An arginine on one of the target's helices is the landmark of this site: the starting nanobody meets it with both backbone hydrogen bonds and an aromatic ring. The target is a HEPN domain-containing protein from Hyphomicrobiales, and the sequence used may be just one domain of it. All structures here are predictions, and each effect is judged from the computed interface rather than measured.

Target sequence: MDLVLNQLRCEETALTRSGPSKPSDARHGANRLIIARGFLESAKLQISSAQAGTLGNPIAATVVNAAIAYTDALTATFANKINQNDHAAVIKTLRDALGNRLPKSQETRLTRILGNKDLAQYGGRFMLLSDAESLFEQLKEYAEWVENEMIRR

Starting nanobody: QVQLQESGGGLVQPGGSLRLSCAASGDISTVLTVGWYRQAPGHQRELVAVKTYVGSPRYTESVKGRFTISRDNARKMVYLQMNSLKPEDTAVYYCNARILLPGSPRGDTEDYWGQGTQVTVSS

Structure prediction before any mutation:
Amino acid sequence: MDLVLNQLRCEETALTRSGPSKPSDARHGANRLIIARGFLESAKLQISSAQAGTLGNPIAATVVNAAIAYTDALTATFANKINQNDHAAVIKTLRDALGNRLPKSQETRLTRILGNKDLAQYGGRFMLLSDAESLFEQLKEYAEWVENEMIRR
Amino acid sequence: QVQLQESGGGLVQPGGSLRLSCAASGDISTVLTVGWYRQAPGHQRELVAVKTYVGSPRYTESVKGRFTISRDNARKMVYLQMNSLKPEDTAVYYCNARILLPGSPRGDTEDYWGQGTQVTVSS
């Protein structure tokens, strides 16, 4: 009973608050970390199962989603900020949350990952499996940095 | 609440091998790192091996090439394969997990430790 009522209250609160920034569920950062790892593992499985000629576009989309979720985990944890809809806003939110703690290399890496989804998805270009594998390597470097930042604070 | 339980320690001759296991229970969904530490009598506890969720494992210099940390996320297990054991590897070995606290607004972490398992390398 109480668990169900608490879930309904949480869902009701989310529905009645229509703004980009709300008093957050304190667990949002942790939840996004779990989701980010799910996307990372899904991309890994897709790559390990792929045969020559496998289309890279779905893998790259999964990598982009992982990067966004990892970024959300970090910004929610550090600065209680949530960015939901715009990967340019994702980078700005990260920069605002971390300031001088954001290495230029990681900002550049995130920008590269996010840019490839739009090109592959909307431009009508097939992405090679090898291109998606390269993005996945970038994701692993970014993810490792994010998780290390969470250890520090 | 996370609980860790080590097993697999024992007595072994120099040059031998052991595999330590660490079973995790409780809510481990936000584990940031897993690792193995050891403590010999009269010495401080020292890092042996550590692994983040994504990155490559790291080892203290004296065990590189001989010890391998691995994890099985589905089974909630962490392992330490110890090969070419030396008398100076004799210690109590502790499993460690560092967890992101889900309710922490500042992203605080907490370390959890097992009770330890004795490894003795002796002729």

Residues are numbered sequentially along each chain, not by an antibody numbering scheme. The landmark is target Arg37, which hydrogen bonds to the backbone of binder Ser29 and Val31 in CDR1. In CDR2, binder Tyr53 lies against the same arginine, while CDR3 reaches toward target Arg27 and Ala30. Each mutant is built on, and compared with, the best design so far, called the template. Mutations always refer to the binder.

## Positions 54 and 106

What does V54K+R106Y do to the starting design? The calculation strongly disfavors the pair, and the template stays as it is.

In the template, Val54 of CDR2 rests against target Lys140 and Ala143, while Arg106 of CDR3 only grazes target Thr77 and Arg153. The mutant cannot be placed on the target with confidence, so its contacts are unknown. A lysine at 54 would put a positive charge beside Lys140 in place of a nonpolar contact, which is a plausible cost. Neither mutation is tested alone, however, so the loss cannot be assigned to one of them.

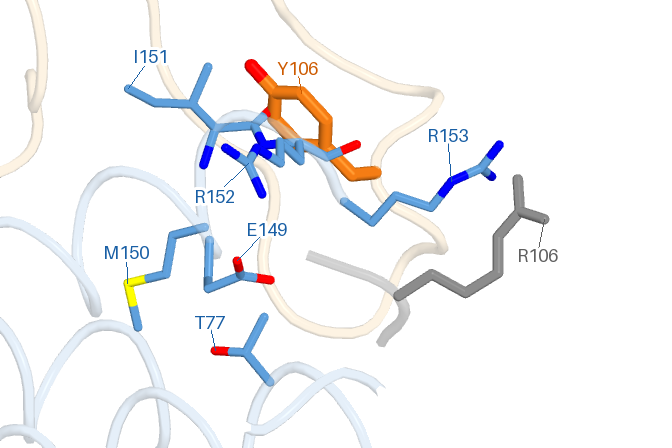
R106Y near target Thr77 and Arg153, with the mutant laid onto the template's pose, the old side chain in gray, the new one in orange and target residues in blue. Each close-up shows one of several predicted models, with close polar atoms joined by dashes; the text follows the consensus of the predictions, so the two can differ.

## Position 32

How does L32G in CDR1 fare? It is expected to reduce affinity and is not kept.

Binder Leu32 sits against target Met150 and Ile151, both hydrophobic. Glycine has no side chain to offer them, and it makes only glancing contact with target Arg37, Glu147 and Ile151. The whole pose shifts, and binder framework residue Arg71 comes close to the like charge of Arg37. The leucine probably both covers a nonpolar patch and helps seat the nanobody.

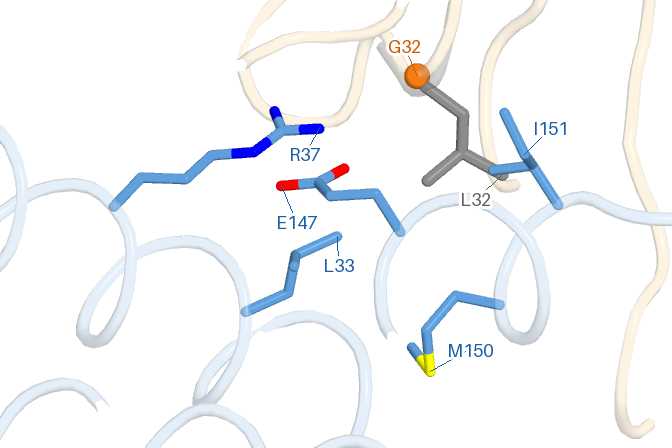
L32G with target Leu33, Arg37, Glu147, Met150 and Ile151.

## Position 107

What follows from G107S in CDR3? Predicted affinity is essentially unchanged, so the template keeps its glycine.

Binder Gly107 brushes target Thr77, Met150 and Arg153. Ser107 forms a backbone hydrogen bond to Arg153, and the backbone of binder Gly103 bonds to that of target Ala26. These additions bring no overall gain, perhaps because polar groups at the edge of an interface can bond about as well to water.

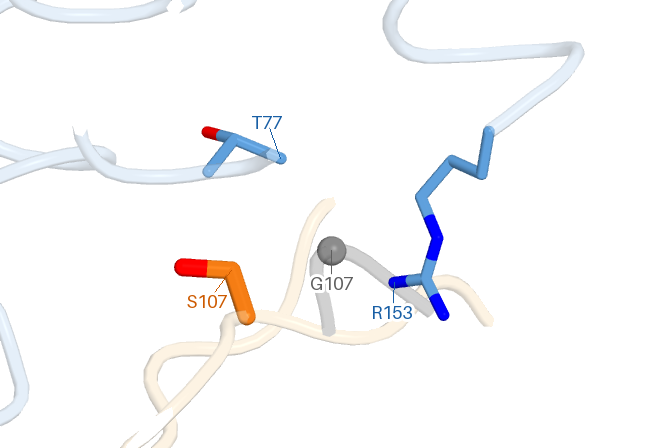
G107S beside target Thr77 and Arg153.

## Position 102

What happens when P102W places tryptophan in CDR3? The calculation disfavors this mutant, and it is set aside.

Binder Pro102 leans on target Arg27. The much larger tryptophan keeps that contact and spreads onto target Asn6, Arg9 and Ala30. The wider footprint does not explain the loss. The ring may be a poor match for these mostly polar neighbors, or it may force the loop into a less suitable shape.

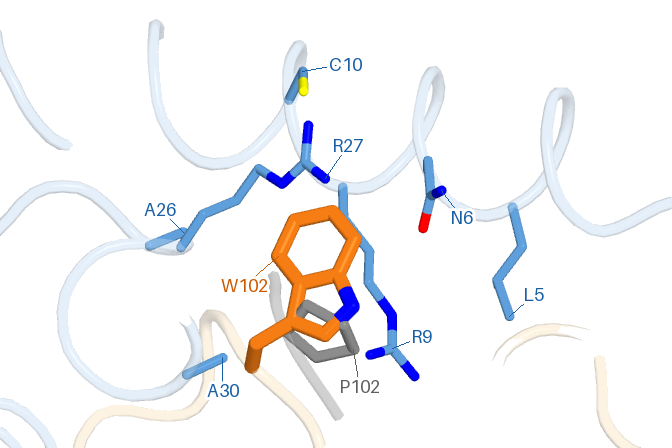
P102W near target Asn6, Arg9, Arg27 and Ala30, with the old binder laid onto the new pose.

## Positions 52 and 108

What is the effect of T52R+D108E? The pair is neutral in the calculation and is not carried forward.

In CDR2, Thr52 is only loosely in contact with target Glu144 and Asn148. Arg52 makes a salt bridge with Glu144, hydrogen bonds to Asn148 and lies against target Ile151. Position 108 in CDR3 has no lasting target contact as either aspartate or glutamate. The arginine looks well matched, but the cost of stripping away its water and fixing its long side chain may cancel the benefit. An offsetting effect of D108E cannot be excluded.

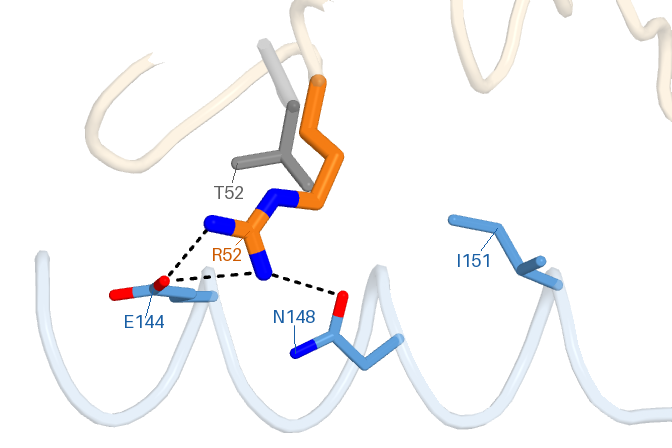
T52R with target Glu144, Asn148 and Ile151.

## Position 53

What comes of Y53L in CDR2? A large drop in affinity is expected, and the tyrosine stays.

Binder Tyr53 does two jobs, resting against target Arg37 and hydrogen bonding to target Glu41. An aromatic face suits an arginine, and a hydroxyl suits a carboxylate. Leucine is hydrophobic but has neither feature, and the model finds no reliable pose for this mutant.

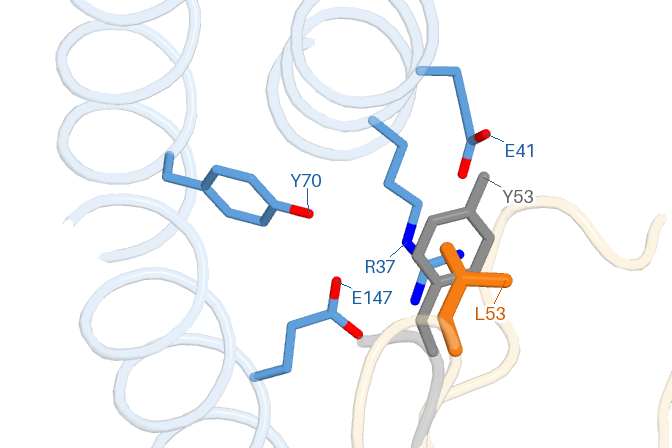
Y53L near target Arg37, Glu41, Tyr70 and Glu147, with the mutant laid onto the template's pose.

## Position 53 again

And what about Y53S? This mutant is also heavily disfavored by the calculation and is discarded.

Serine retains a hydroxyl, but it is probably too short to reach target Glu41 and has no ring to cover target Arg37. Again, no trustworthy pose emerges. Together with the leucine result, this suggests that the site needs the size, flat face and polar tip that tyrosine combines, although the two mutants do not show which matters most.

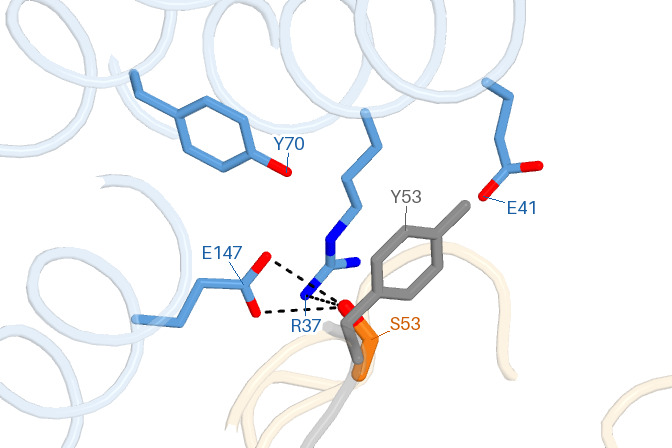
Y53S with target Arg37, Glu41, Tyr70 and Glu147.

## Position 103

How does the design respond to G103D in CDR3? The mutation is expected to enhance affinity, and this mutant becomes the template.

Binder Gly103 only just reaches target Ala26. Asp103 settles against target Arg27 and forms a salt bridge with it. The likely reason for the gain is that a position doing little now offers a complementary charge to a basic part of the target.

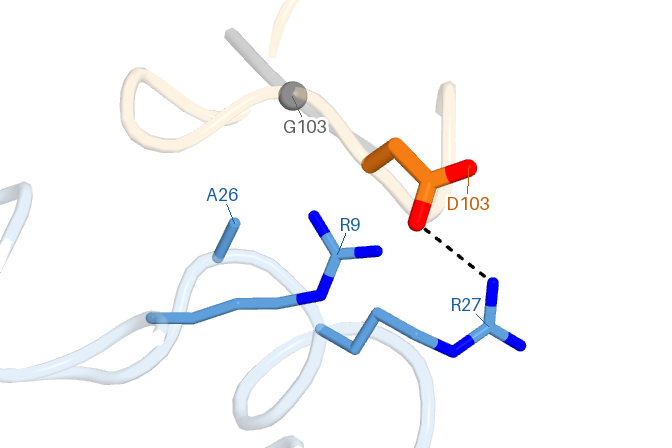
G103D near target Arg9, Ala26 and Arg27.

## Position 105

Where does P105A leave the new template? The calculation sees little difference, and the proline is retained.

Both Pro105 and Ala105 in CDR3 touch target Ala26. A small nonpolar side chain appears sufficient for that contact, and the rigid proline ring does not seem essential here.

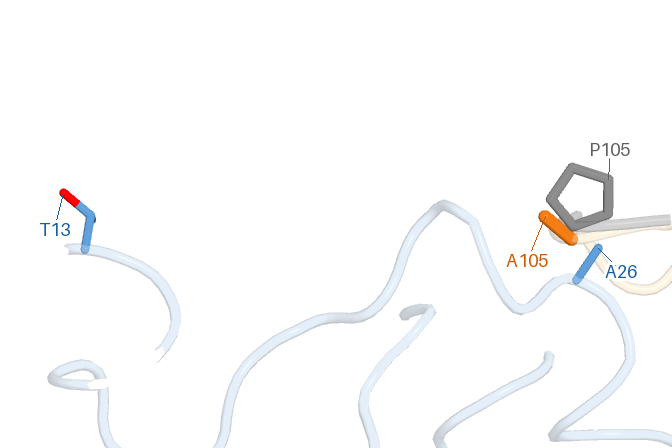
P105A with target Thr13 and Ala26.

## Position 52 again

What does T52I do in CDR2? Expected affinity stays about level, so the mutation is not adopted.

In this template, binder Thr52 skims target Asn148 and Ile151. Isoleucine fits more closely, against target Glu144 and Ile151, and binder Gly107 gains a backbone hydrogen bond to target Arg153. Mutants with charged and hydrophobic residues at 52 have now both added contacts without a net gain, which suggests a tolerant position.

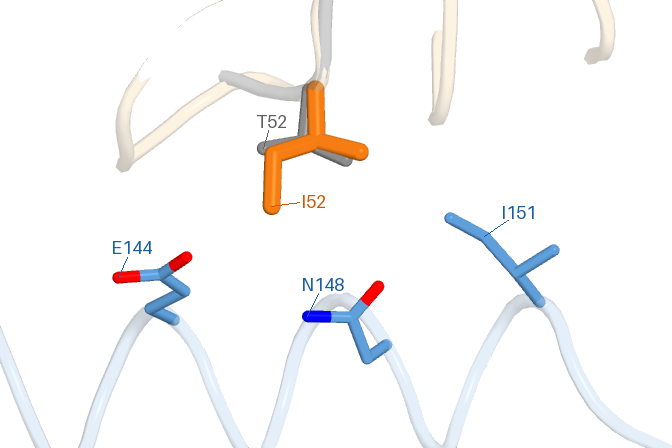
T52I beside target Glu144, Asn148 and Ile151.

## Isoleucine at 102

How is P102I received in CDR3? It is expected to reduce affinity, and the template is unchanged.

With Asp103 next door, binder Pro102 now makes only light contact with target Ala26, Arg27 and Ala30. Ile102 presses against Arg27 and Ala30, but binder Pro105 loses its contact with Ala26. As with tryptophan, adding hydrophobic bulk toward Arg27 goes with a poorer result, possibly because the loop must rearrange to hold it.

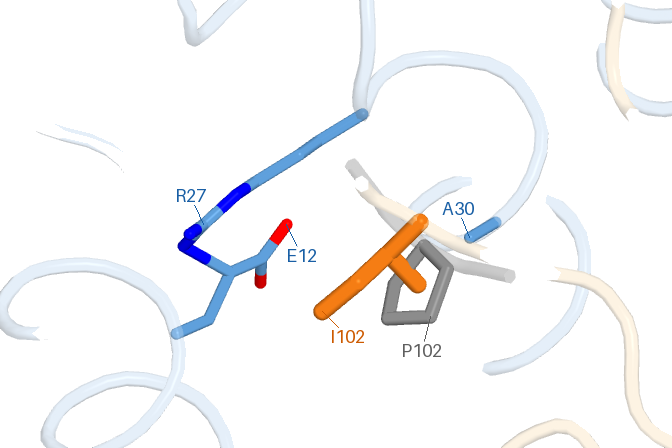
P102I near target Glu12, Arg27 and Ala30, with the old binder laid onto the new pose.

## Arginine at 102

What about P102R at the same position? The calculation favors it, and it joins G103D in the template.

Arg102 trades the proline's light contacts around target Arg27 for packing against target Ile34, farther along the helix. Binder Pro105 moves from target Ala26 to Arg27. Binder Thr30 loses contact with target Ala30, and the salt bridge between Asp103 and Arg27 disappears, so the contacts only partly explain the gain. Arginine's long, flexible stem may let it reach a nonpolar surface that tryptophan and isoleucine do not use.

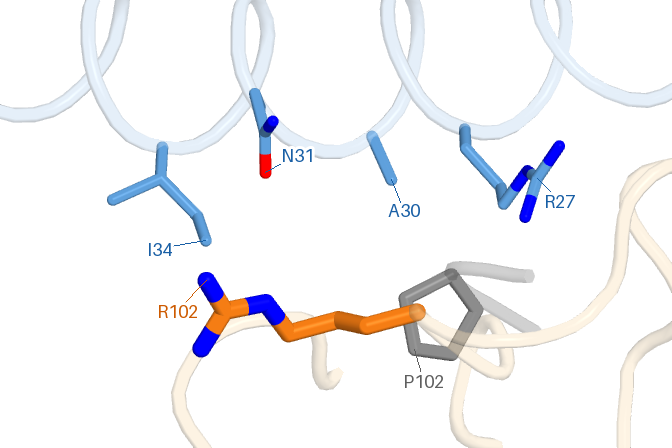
P102R with target Arg27, Ala30, Asn31 and Ile34.

## Positions 31 and 54

What results from V31A+V54I? Together they are expected to enhance affinity, and both are carried forward.

In CDR1, Ala31 keeps the backbone hydrogen bond that Val31 makes to target Arg37. In CDR2, Ile54 preserves the valine's contacts with target Lys140, Ala143 and Glu144 and extends to target Leu40. Binder Tyr53 also gains contact with target Glu147, while binder Pro105 leaves target Arg27.

Fuller hydrophobic packing at 54 is a reasonable explanation, but neither mutation is isolated. Binder Arg71 again approaches Arg37, as it does with L32G, so that proximity alone does not decide an outcome.

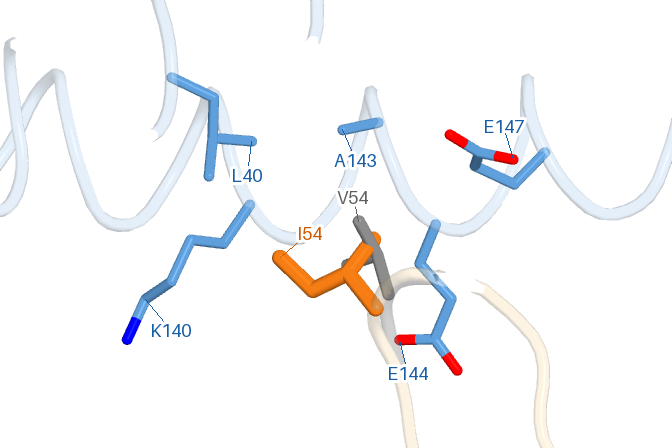
V54I among target Leu40, Lys140, Ala143, Glu144 and Glu147, with the old binder laid onto the new pose.

## Position 50

How does V50L in CDR2 compare? The calculation is indifferent to it, and the valine remains.

Neither side chain makes a consistent contact with the target. A conservative exchange outside the contact surface presumably has little to act on.

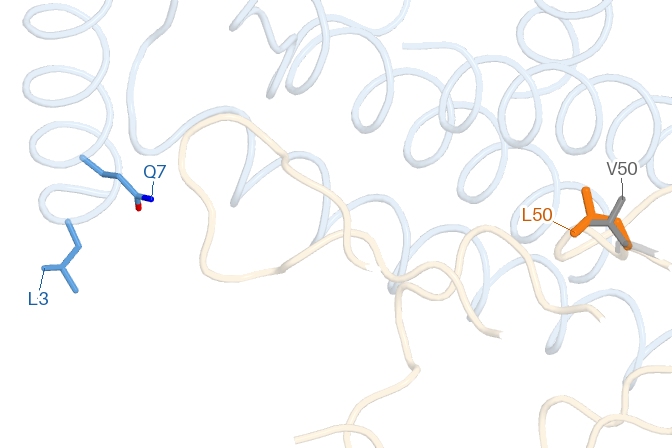
V50L shown with target Leu3 and Gln7.

## Position 55

What is the result of G55Y in CDR2? It is expected to reduce affinity sharply and is left out.

Binder Gly55 has only a slight contact with target Glu144. Tyr55 lies against Glu144 and Asn148 and hydrogen bonds to the latter, while binder Pro105 gains contacts with target Ala26 and Arg27. However, binder Tyr53 loses target Glu147, and binder Ile54 loses target Lys140. The bulky ring may dislodge these neighbors, or the loop may need a backbone shape that glycine adopts more easily.

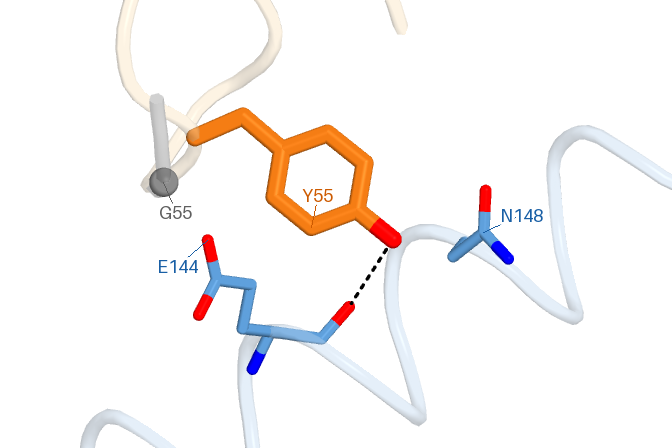
G55Y beside target Glu144 and Asn148.

## What the target wants

The best design carries V31A+V54I+P102R+G103D. The calculation favors it by a wide margin over the starting nanobody, and its interface is predicted with confidence.

Final sequence: QVQLQESGGGLVQPGGSLRLSCAASGDISTALTVGWYRQAPGHQRELVAVKTYIGSPRYTESVKGRFTISRDNARKMVYLQMNSLKPEDTAVYYCNARILLRDSPRGDTEDYWGQGTQVTVSS

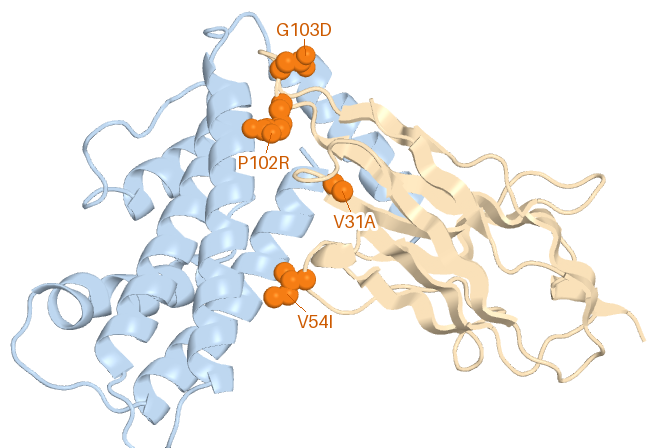
The final complex, with the target in pale blue, the binder in pale orange and side chains that differ from the start as orange spheres.

The predictions favor a binder organized around target Arg37, with backbone hydrogen bonds from binder positions 29 and 31 and a tyrosine at 53 that also bonds to target Glu41. They favor hydrophobic cover nearby: binder Leu32 on target Met150, and a branched nonpolar residue at 54 facing target Leu40, Lys140 and Ala143.

In CDR3, the preferred residue at 102 is arginine, which in the final model lies on target Ile34 and hydrogen bonds to target Asn31. Aspartate is favored over glycine at 103, although its salt bridge does not persist. Binder positions 50, 52, 105 and 107 tolerate the changes tried without benefiting from them.

The predictions argue against replacing Tyr53 with leucine or serine, removing the side chain at 32, placing bulky hydrophobic residues at 102, putting tyrosine at 55, or combining V54K with R106Y. Extra contacts alone are a poor guide on this target, so check what each mutation does to the contacts around it.